The target is a PX domain-containing protein from Dictyostelia.

Target sequence: MSTPDKKSSTKRIEGDYQEPEYINIIVSDPVRTDDYISYKITTQTTFPEYSQRDFTVRRRYKEFVNLREHLKQKLSEKPKAIKFGELHQLPGNNLSSLFGQGRFEPEFIEERRKGLEQFLNSIANHNFFRFIPFLHKFLQDGEALFL

Starting binder: SEERERRIKEAERQVRVLQKVYKLFGIKDAREMFELLIKDPDPEIRRRLRKGLKELEEEDKAAQ

A model of the two together, with the target as the first chain:
């Protein structure tokens, strides 16, 4: 049952959940290539920053580290009044100490996948980080932005 | 006409993104965002994005 009143006017509901402004990011499909794991990053969004509604890239953990370093730099160049306390942490540093280092254990991979997903959704929905072009490139462009 | 108005509104939203990026991070980052958005297949969106960036370039030059 849709809202039957003013069927042509529902398009003007600003700020309503039904208005399609959202971003959702799924980190999935860990794949081992030589000495590292890559993850599939699938994004669905209606945010105007993105010219496409659905897109996918593959990224390895080191690329998330580089993304976070970039976000940290952008934060330091602008008002420190942004109240994260800290920029959202990446998984892995703490998890690797729990499960043994350098191993490709399924538990480590799954915990890292979850943390990377939480990290991306946190920054993509943040009013400041959401507008950083490097994040946009990270989610959409398969080529390394650090080259 | 309704489709045209929808396309115009989408273009305006994307131009406002460029303006927001410029305000937050400056002209270099606005150019980077433009290059990502200009890949949109709609020629009306591309046309408005080019105009929007040109206006920001002029604003930035005047601010120096």
């Amino acid at each position: 049952m849709s809202t039957p009143d003013k069927k042509s006017s529902t398009k003007r509901i600003e700020g309503d959940y039904q208005e399609p402004e959202y971003i959702n990011i799924i980190v999935s499909d860990p794949v081992r290539t030589d000495d590292y794991i890559s993850y599939k990053i699938t994004t669905q969004t209606t945010f105007p920053e993105y010219s496409q509604r659905d897109f996918t890239v593959r990224r390895r953990y080191k690329e998330f580290v580089n993304l976070r370093e970039h976000l940290k730099q952008k934060l330091s160049e602008k008002p420190k009044a942004i109240k994260f306390g800290e920029l959202h942490q990446l998984p892995g540093n703490n998890l690797s100490s729990l499960f043994g280092q350098g191993r490709f254990e399924p538990e480590f991979i799954e915990e890292r996948r979850k943390g990377l997903e939480q990290f991306l959704n946190s920054i993509a929905n943040h009013n400041f980080f959401r507008f950083i072009p490097f994040l946009h490139k990270f989610l959409q462009d398969g080529e390394a932005l650090f080259l | 006409s309704e489709e045209r108005e929808r396309r115009i509104k989408e273009a305006e939203r994307q131009v406002r993104v460029l303006q927001k990026v410029y305000k937050l991070f400056g002209i270099k980052d606005a150019r980077e965002m433009f290059e990502l958005l200009i890949k949109d297949p709609d020629p009306e969106i591309r046309r408005r994005l080019r105009k929007g960036l040109k206006e920001l370039e002029e604003e930035d030059k005047a601010a120096q």

Every structure and binding outcome here is a prediction from computer modelling, not a measurement.

## Round 1: V17H and L36N

Were the binder to carry V17H and L36N, how would it fare against the starting design? Likely far worse. V17, on the binder's first helix, rests against the target's P48 and E49, while L36, on the second, meets P133, H136 and K137. The variant has no reliable placement, perhaps because two hydrophobic anchors turn polar together.

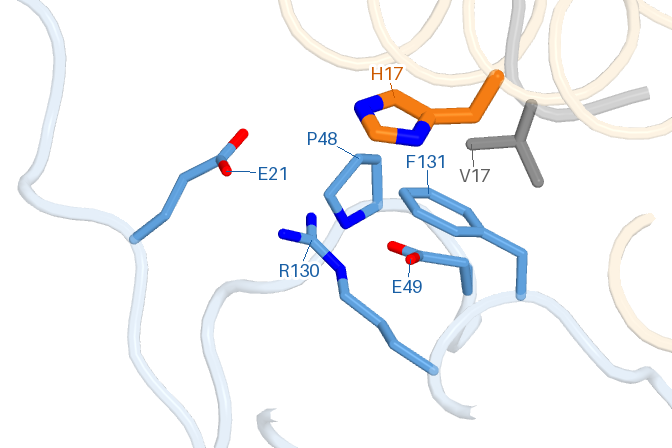
V17H near the target's P48, E49 and F131, with the old side chain gray, the new one orange and target residues blue. Each close-up shows one of several predicted models, with close polar atoms joined by dashes; the text goes by what most predictions agree on, which may be fewer bonds.

## Round 2: M33L

Tighter or looser binding after M33L? Much looser, the model predicts. The second helix's M33 touches the target's E49, P133 and H136, and with leucine no dependable complex emerges. A shorter, branched side chain may fit these surroundings less well than flexible methionine.

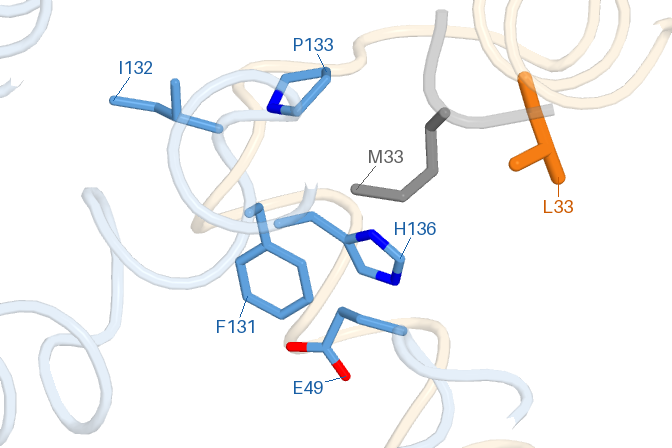
M33L, overlaid on the earlier design's pose, near the target's E49, P133 and H136.

## Round 3: D29E

How does D29E change binding? It is predicted to boost it. Both acids, on the second helix, form a salt bridge with the target's K74 and touch P133, but the binder's M33 now also reaches the target's F131. Glutamate's extra length may let the helix settle better. This design becomes the current lead.

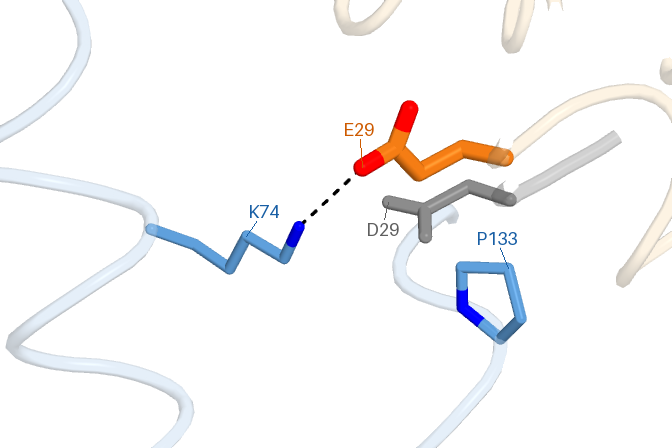
D29E beside the target's K74 and P133.

## Round 4: V21T and E29Q

Should you expect V21T with E29Q to boost binding? No, expect a steep decline. On the first helix, T21 trades valine's hydrophobic contact with the target's F131 for a hydrogen bond to its backbone and a contact with P133. Neutral Q29 loses the salt bridge to the target's K74. The gains apparently fail to cover the losses.

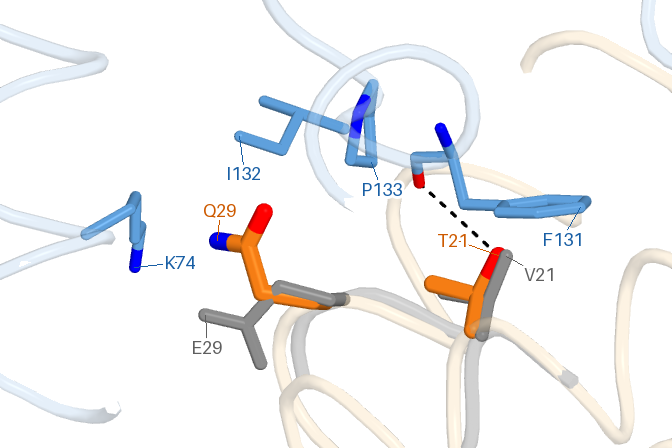
V21T and E29Q with the target's K74, F131 and P133.

## Round 5: K20N and L24E

How would a binder carrying K20N and L24E compare with the current lead? Probably far worse. K20 and L24, on the first helix, both lie against the target's F131, and the variant cannot be placed with confidence. Asparagine and glutamate plausibly offer that ring too little nonpolar surface.

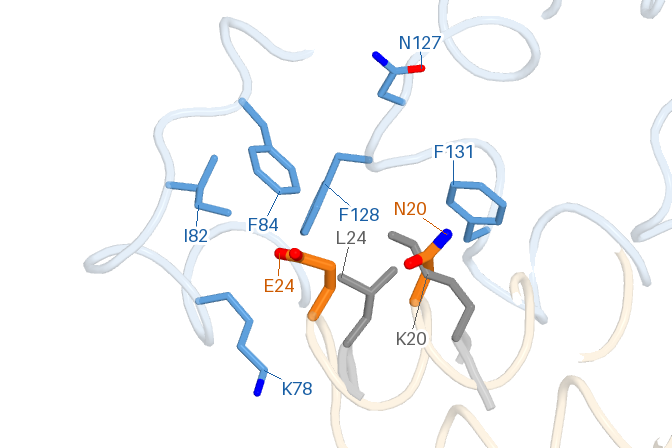
K20N and L24E near the target's K78, F128 and F131.

## Round 6: L24K

Does L24K tighten or loosen binding? The model says it loosens it. Lysine still touches the target's F131, but this position's backbone hydrogen bond to the target's K78 disappears, as does the binder's V21 contact with F131. A positive charge may sit poorly so near another lysine.

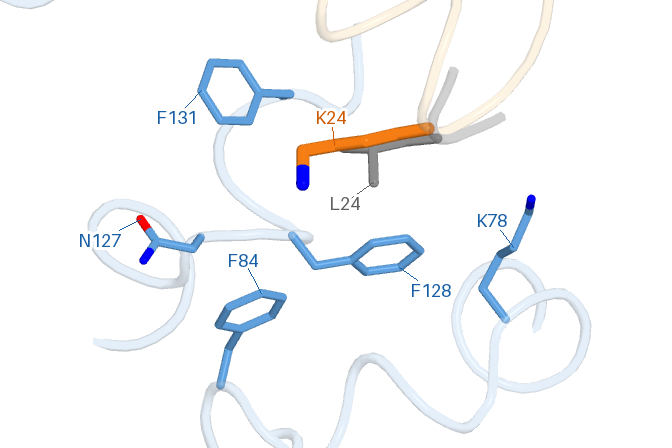
L24K with the target's K78 and F131.

## Round 7: E29Q

What does E29Q alone do? It erodes predicted binding. Glutamine stays against the target's P133 but forms no salt bridge with K74, and the binder's M33 leaves the target's F131. With size almost unchanged, charge seems to be what matters. The drop is smaller than in round 4, suggesting that V21T added harm there.

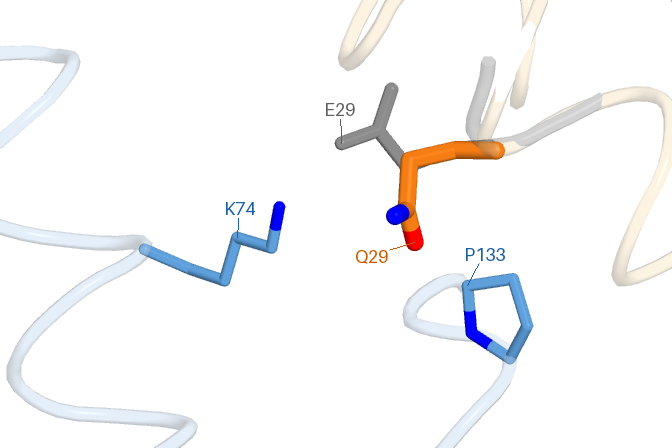
E29Q beside the target's K74 and P133.

## Round 8: L36I

Is L36I likely to strengthen binding? No, a decline is predicted. Isoleucine keeps leucine's target partners, P133, H136 and K137, yet the binder's Q14 stops resting on the target's P48, and its V21 and M33 both leave F131. Branching close to the backbone may shift how both helices sit.

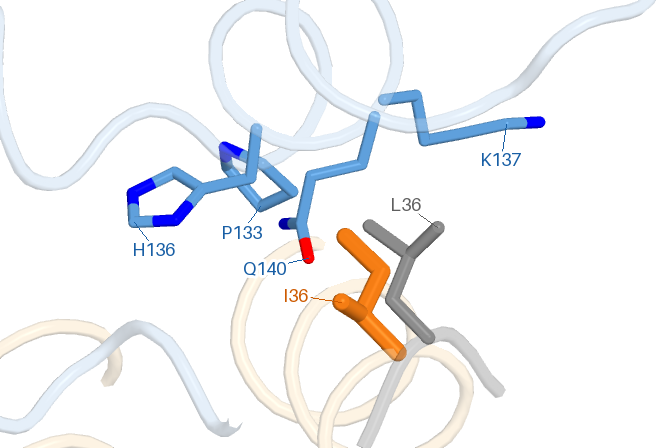
L36I with the target's P133, H136 and K137.

## Round 9: L36V and D40N

With L36V and D40N, how would the binder fare? Likely far worse than the current lead. Smaller V36 only grazes the target's H136 and Q140. In a binder loop, D40 rests on the target's S51, which N40 merely brushes. The binder's F25 gains a backbone hydrogen bond to the target's K78, apparently too little to offset the thinner packing.

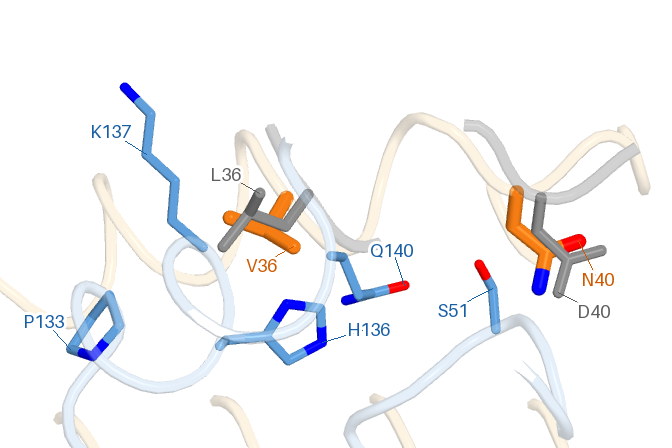
L36V and D40N near the target's S51, H136 and Q140.

## Round 10: Q14N and L24K

Tighter or looser after Q14N and L24K? Much looser, by prediction. The first helix's Q14 lies against the target's P48 and hydrogen-bonds to its backbone, while L24 engages K78 and F131. The variant finds no trustworthy position. L24K alone costs less, so shortening residue 14 probably adds to the damage.

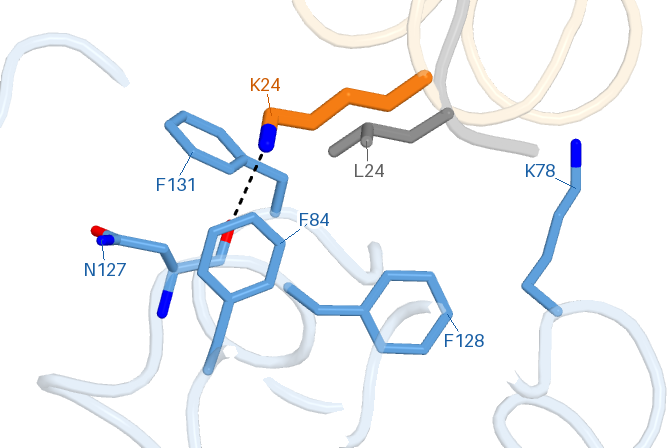
L24K near the target's K78, F84 and F131.

## Round 11: M33L and L36F

How do M33L and L36F together change binding? They boost it in the model. L33 touches the target's E49 in place of F131, P133 and H136, while F36 keeps K137 and exchanges P133 and H136 for Q140. The binder's V17 gains the target's F131, though its Q14 loses the hydrogen bond to P48.

Given round 2, the effect of leucine at 33 seems to depend on its surroundings, which now include E29 and F36. Both substitutions join the current lead.

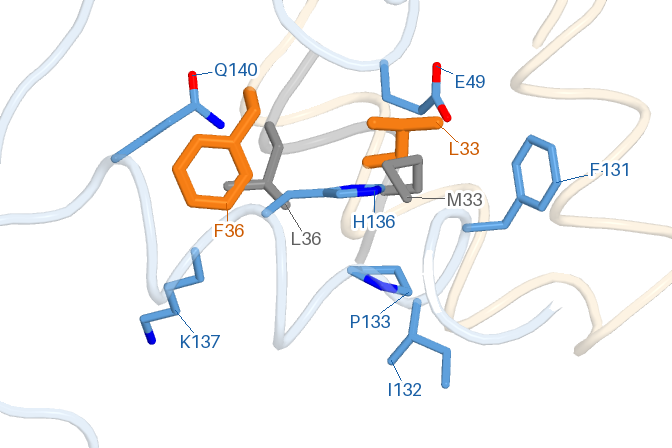
M33L and L36F with the target's E49, H136, K137 and Q140.

## Round 12: Q14R and F36L

Should you expect a boost from Q14R and F36L? Yes, a boost is likely. Long R14 keeps the target's P48 and extends to S51. The restored L36 touches the target's H136 and K137, giving up Q140. The binder's L33 also gains H136, and its E32 forms a salt bridge with K137. Both helices seem better seated, though neither substitution can take sole credit. This becomes the current lead.

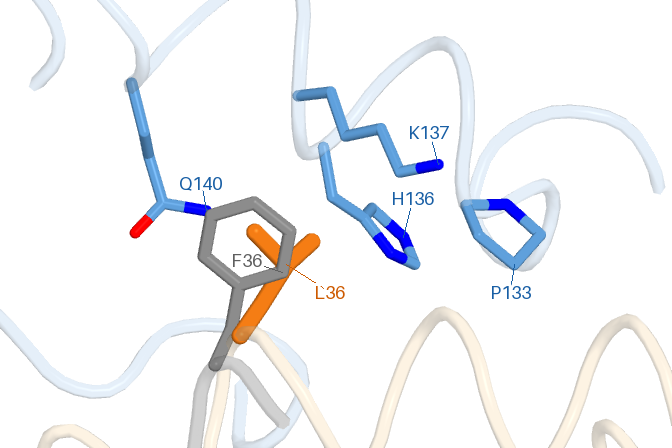
F36L with the target's H136, K137 and Q140.

## Round 13: E29D and L37A

Were the current lead to take E29D and L37A, how would it do? Likely far worse. D29 keeps the salt bridge to the target's K74. On the second helix, L37 covers the target's E49, Y50 and S51, whereas alanine makes no lasting contact. The binder's E32 loses its salt bridge, and its L33 trades the target's E49 for P133. Lost bulk probably matters, but round 3 also favors glutamate over aspartate.

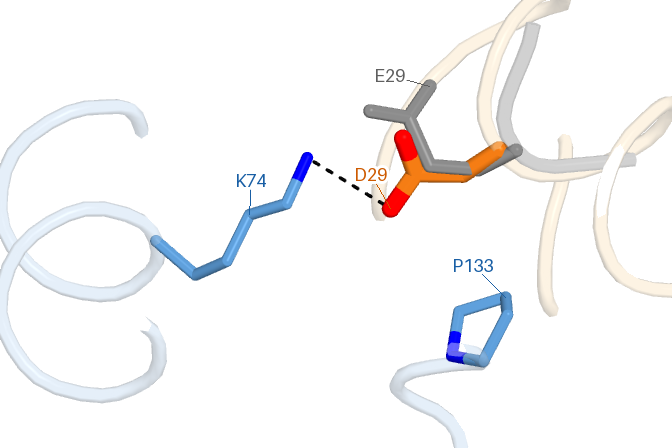
E29D beside the target's K74 and P133.

## Round 14: R13Y and R14E

Is binding tighter or looser with R13Y and R14E? Far looser, the model suggests. On the first helix, Y13 still touches the target's P48, but a hydrogen bond replaces arginine's salt bridge to E21, and the bond to T46's backbone is gone. E14 only skims the target's R12, P48, Y50 and S51, and the binder's L37 leaves E49. Losing two positive charges may suit this partly acidic region poorly.

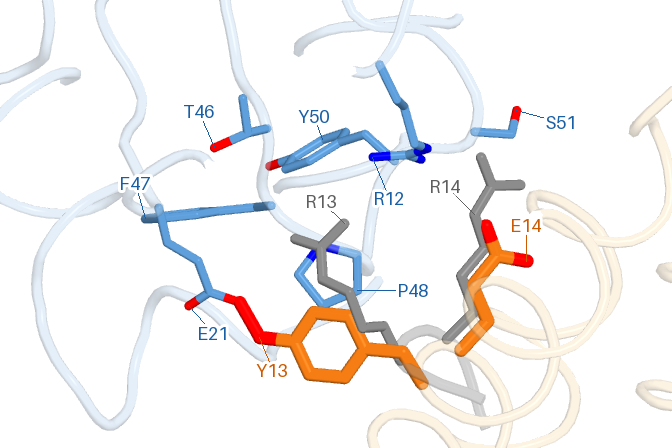
R13Y and R14E with the target's E21, T46, P48 and S51.

## Round 15: F25Y

What does F25Y do to binding? It leaves predicted binding about as it is. This first-helix ring still nestles against the target's F128, F131 and I132. The added hydroxyl hydrogen-bonds to F128's backbone, while the binder's L33 loses the target's H136, so the effects may cancel. The current lead keeps F25.

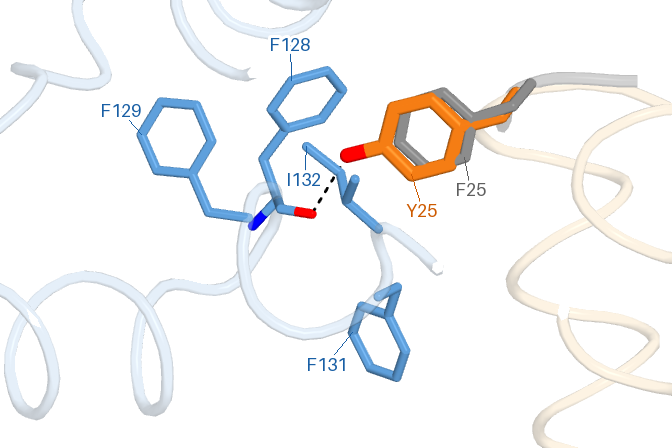
F25Y with the target's F128, F131 and I132.

## Round 16: F25I

Can you expect F25I to improve binding? No, expect a decline. Isoleucine touches the target's F128 and F131 but misses I132. The binder's R14 gains hydrogen bonds to the target's backbone at P48 and Y50, and its L24 reaches F84. However, its R13, R14 and V17 lose their respective contacts with T46, S51 and E49. An aromatic ring seems to fill this site better.

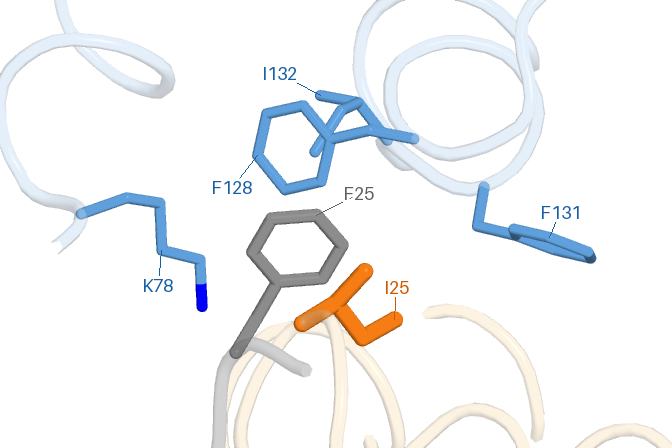
F25I with the target's F128, F131 and I132.

## What the target wants

The best design comes from round 12. It differs from the start by Q14R, D29E and M33L, and is predicted to bind far better, with a confidently modelled interface.

Final binder: SEERERRIKEAERRVRVLQKVYKLFGIKEARELFELLIKDPDPEIRRRLRKGLKELEEEDKAAQ

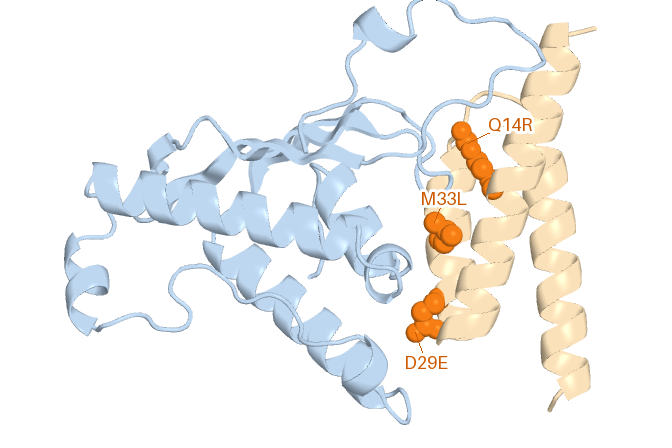
The whole final complex, with the target pale blue, the binder pale orange and side chains that differ from the start as orange spheres.

On the binder's first helix, the predictions favor nonpolar surface around the target's F131, supplied by V17, V21, L24 and the stem of K20, with phenylalanine or tyrosine at 25 reaching F128 and I132. Arginines at 13 and 14 suit the target's P48 loop, with R13 also pairing with its E21.

On the second helix, they favor glutamate at 29 for the target's K74, while E32 pairs with K137. Leucines at 33, 36 and 37 span the target's H136, K137 and the loop from E49 to S51, although L33 helps only in designs that carry other changes too.

The predictions argue against neutralizing the binder's residue 29, putting lysine at 24, or using isoleucine at 25 or 36. Less certainly, because the substitutions come in pairs, they also discourage polar replacements for its hydrophobic anchors, trimming L37 and removing the two arginines.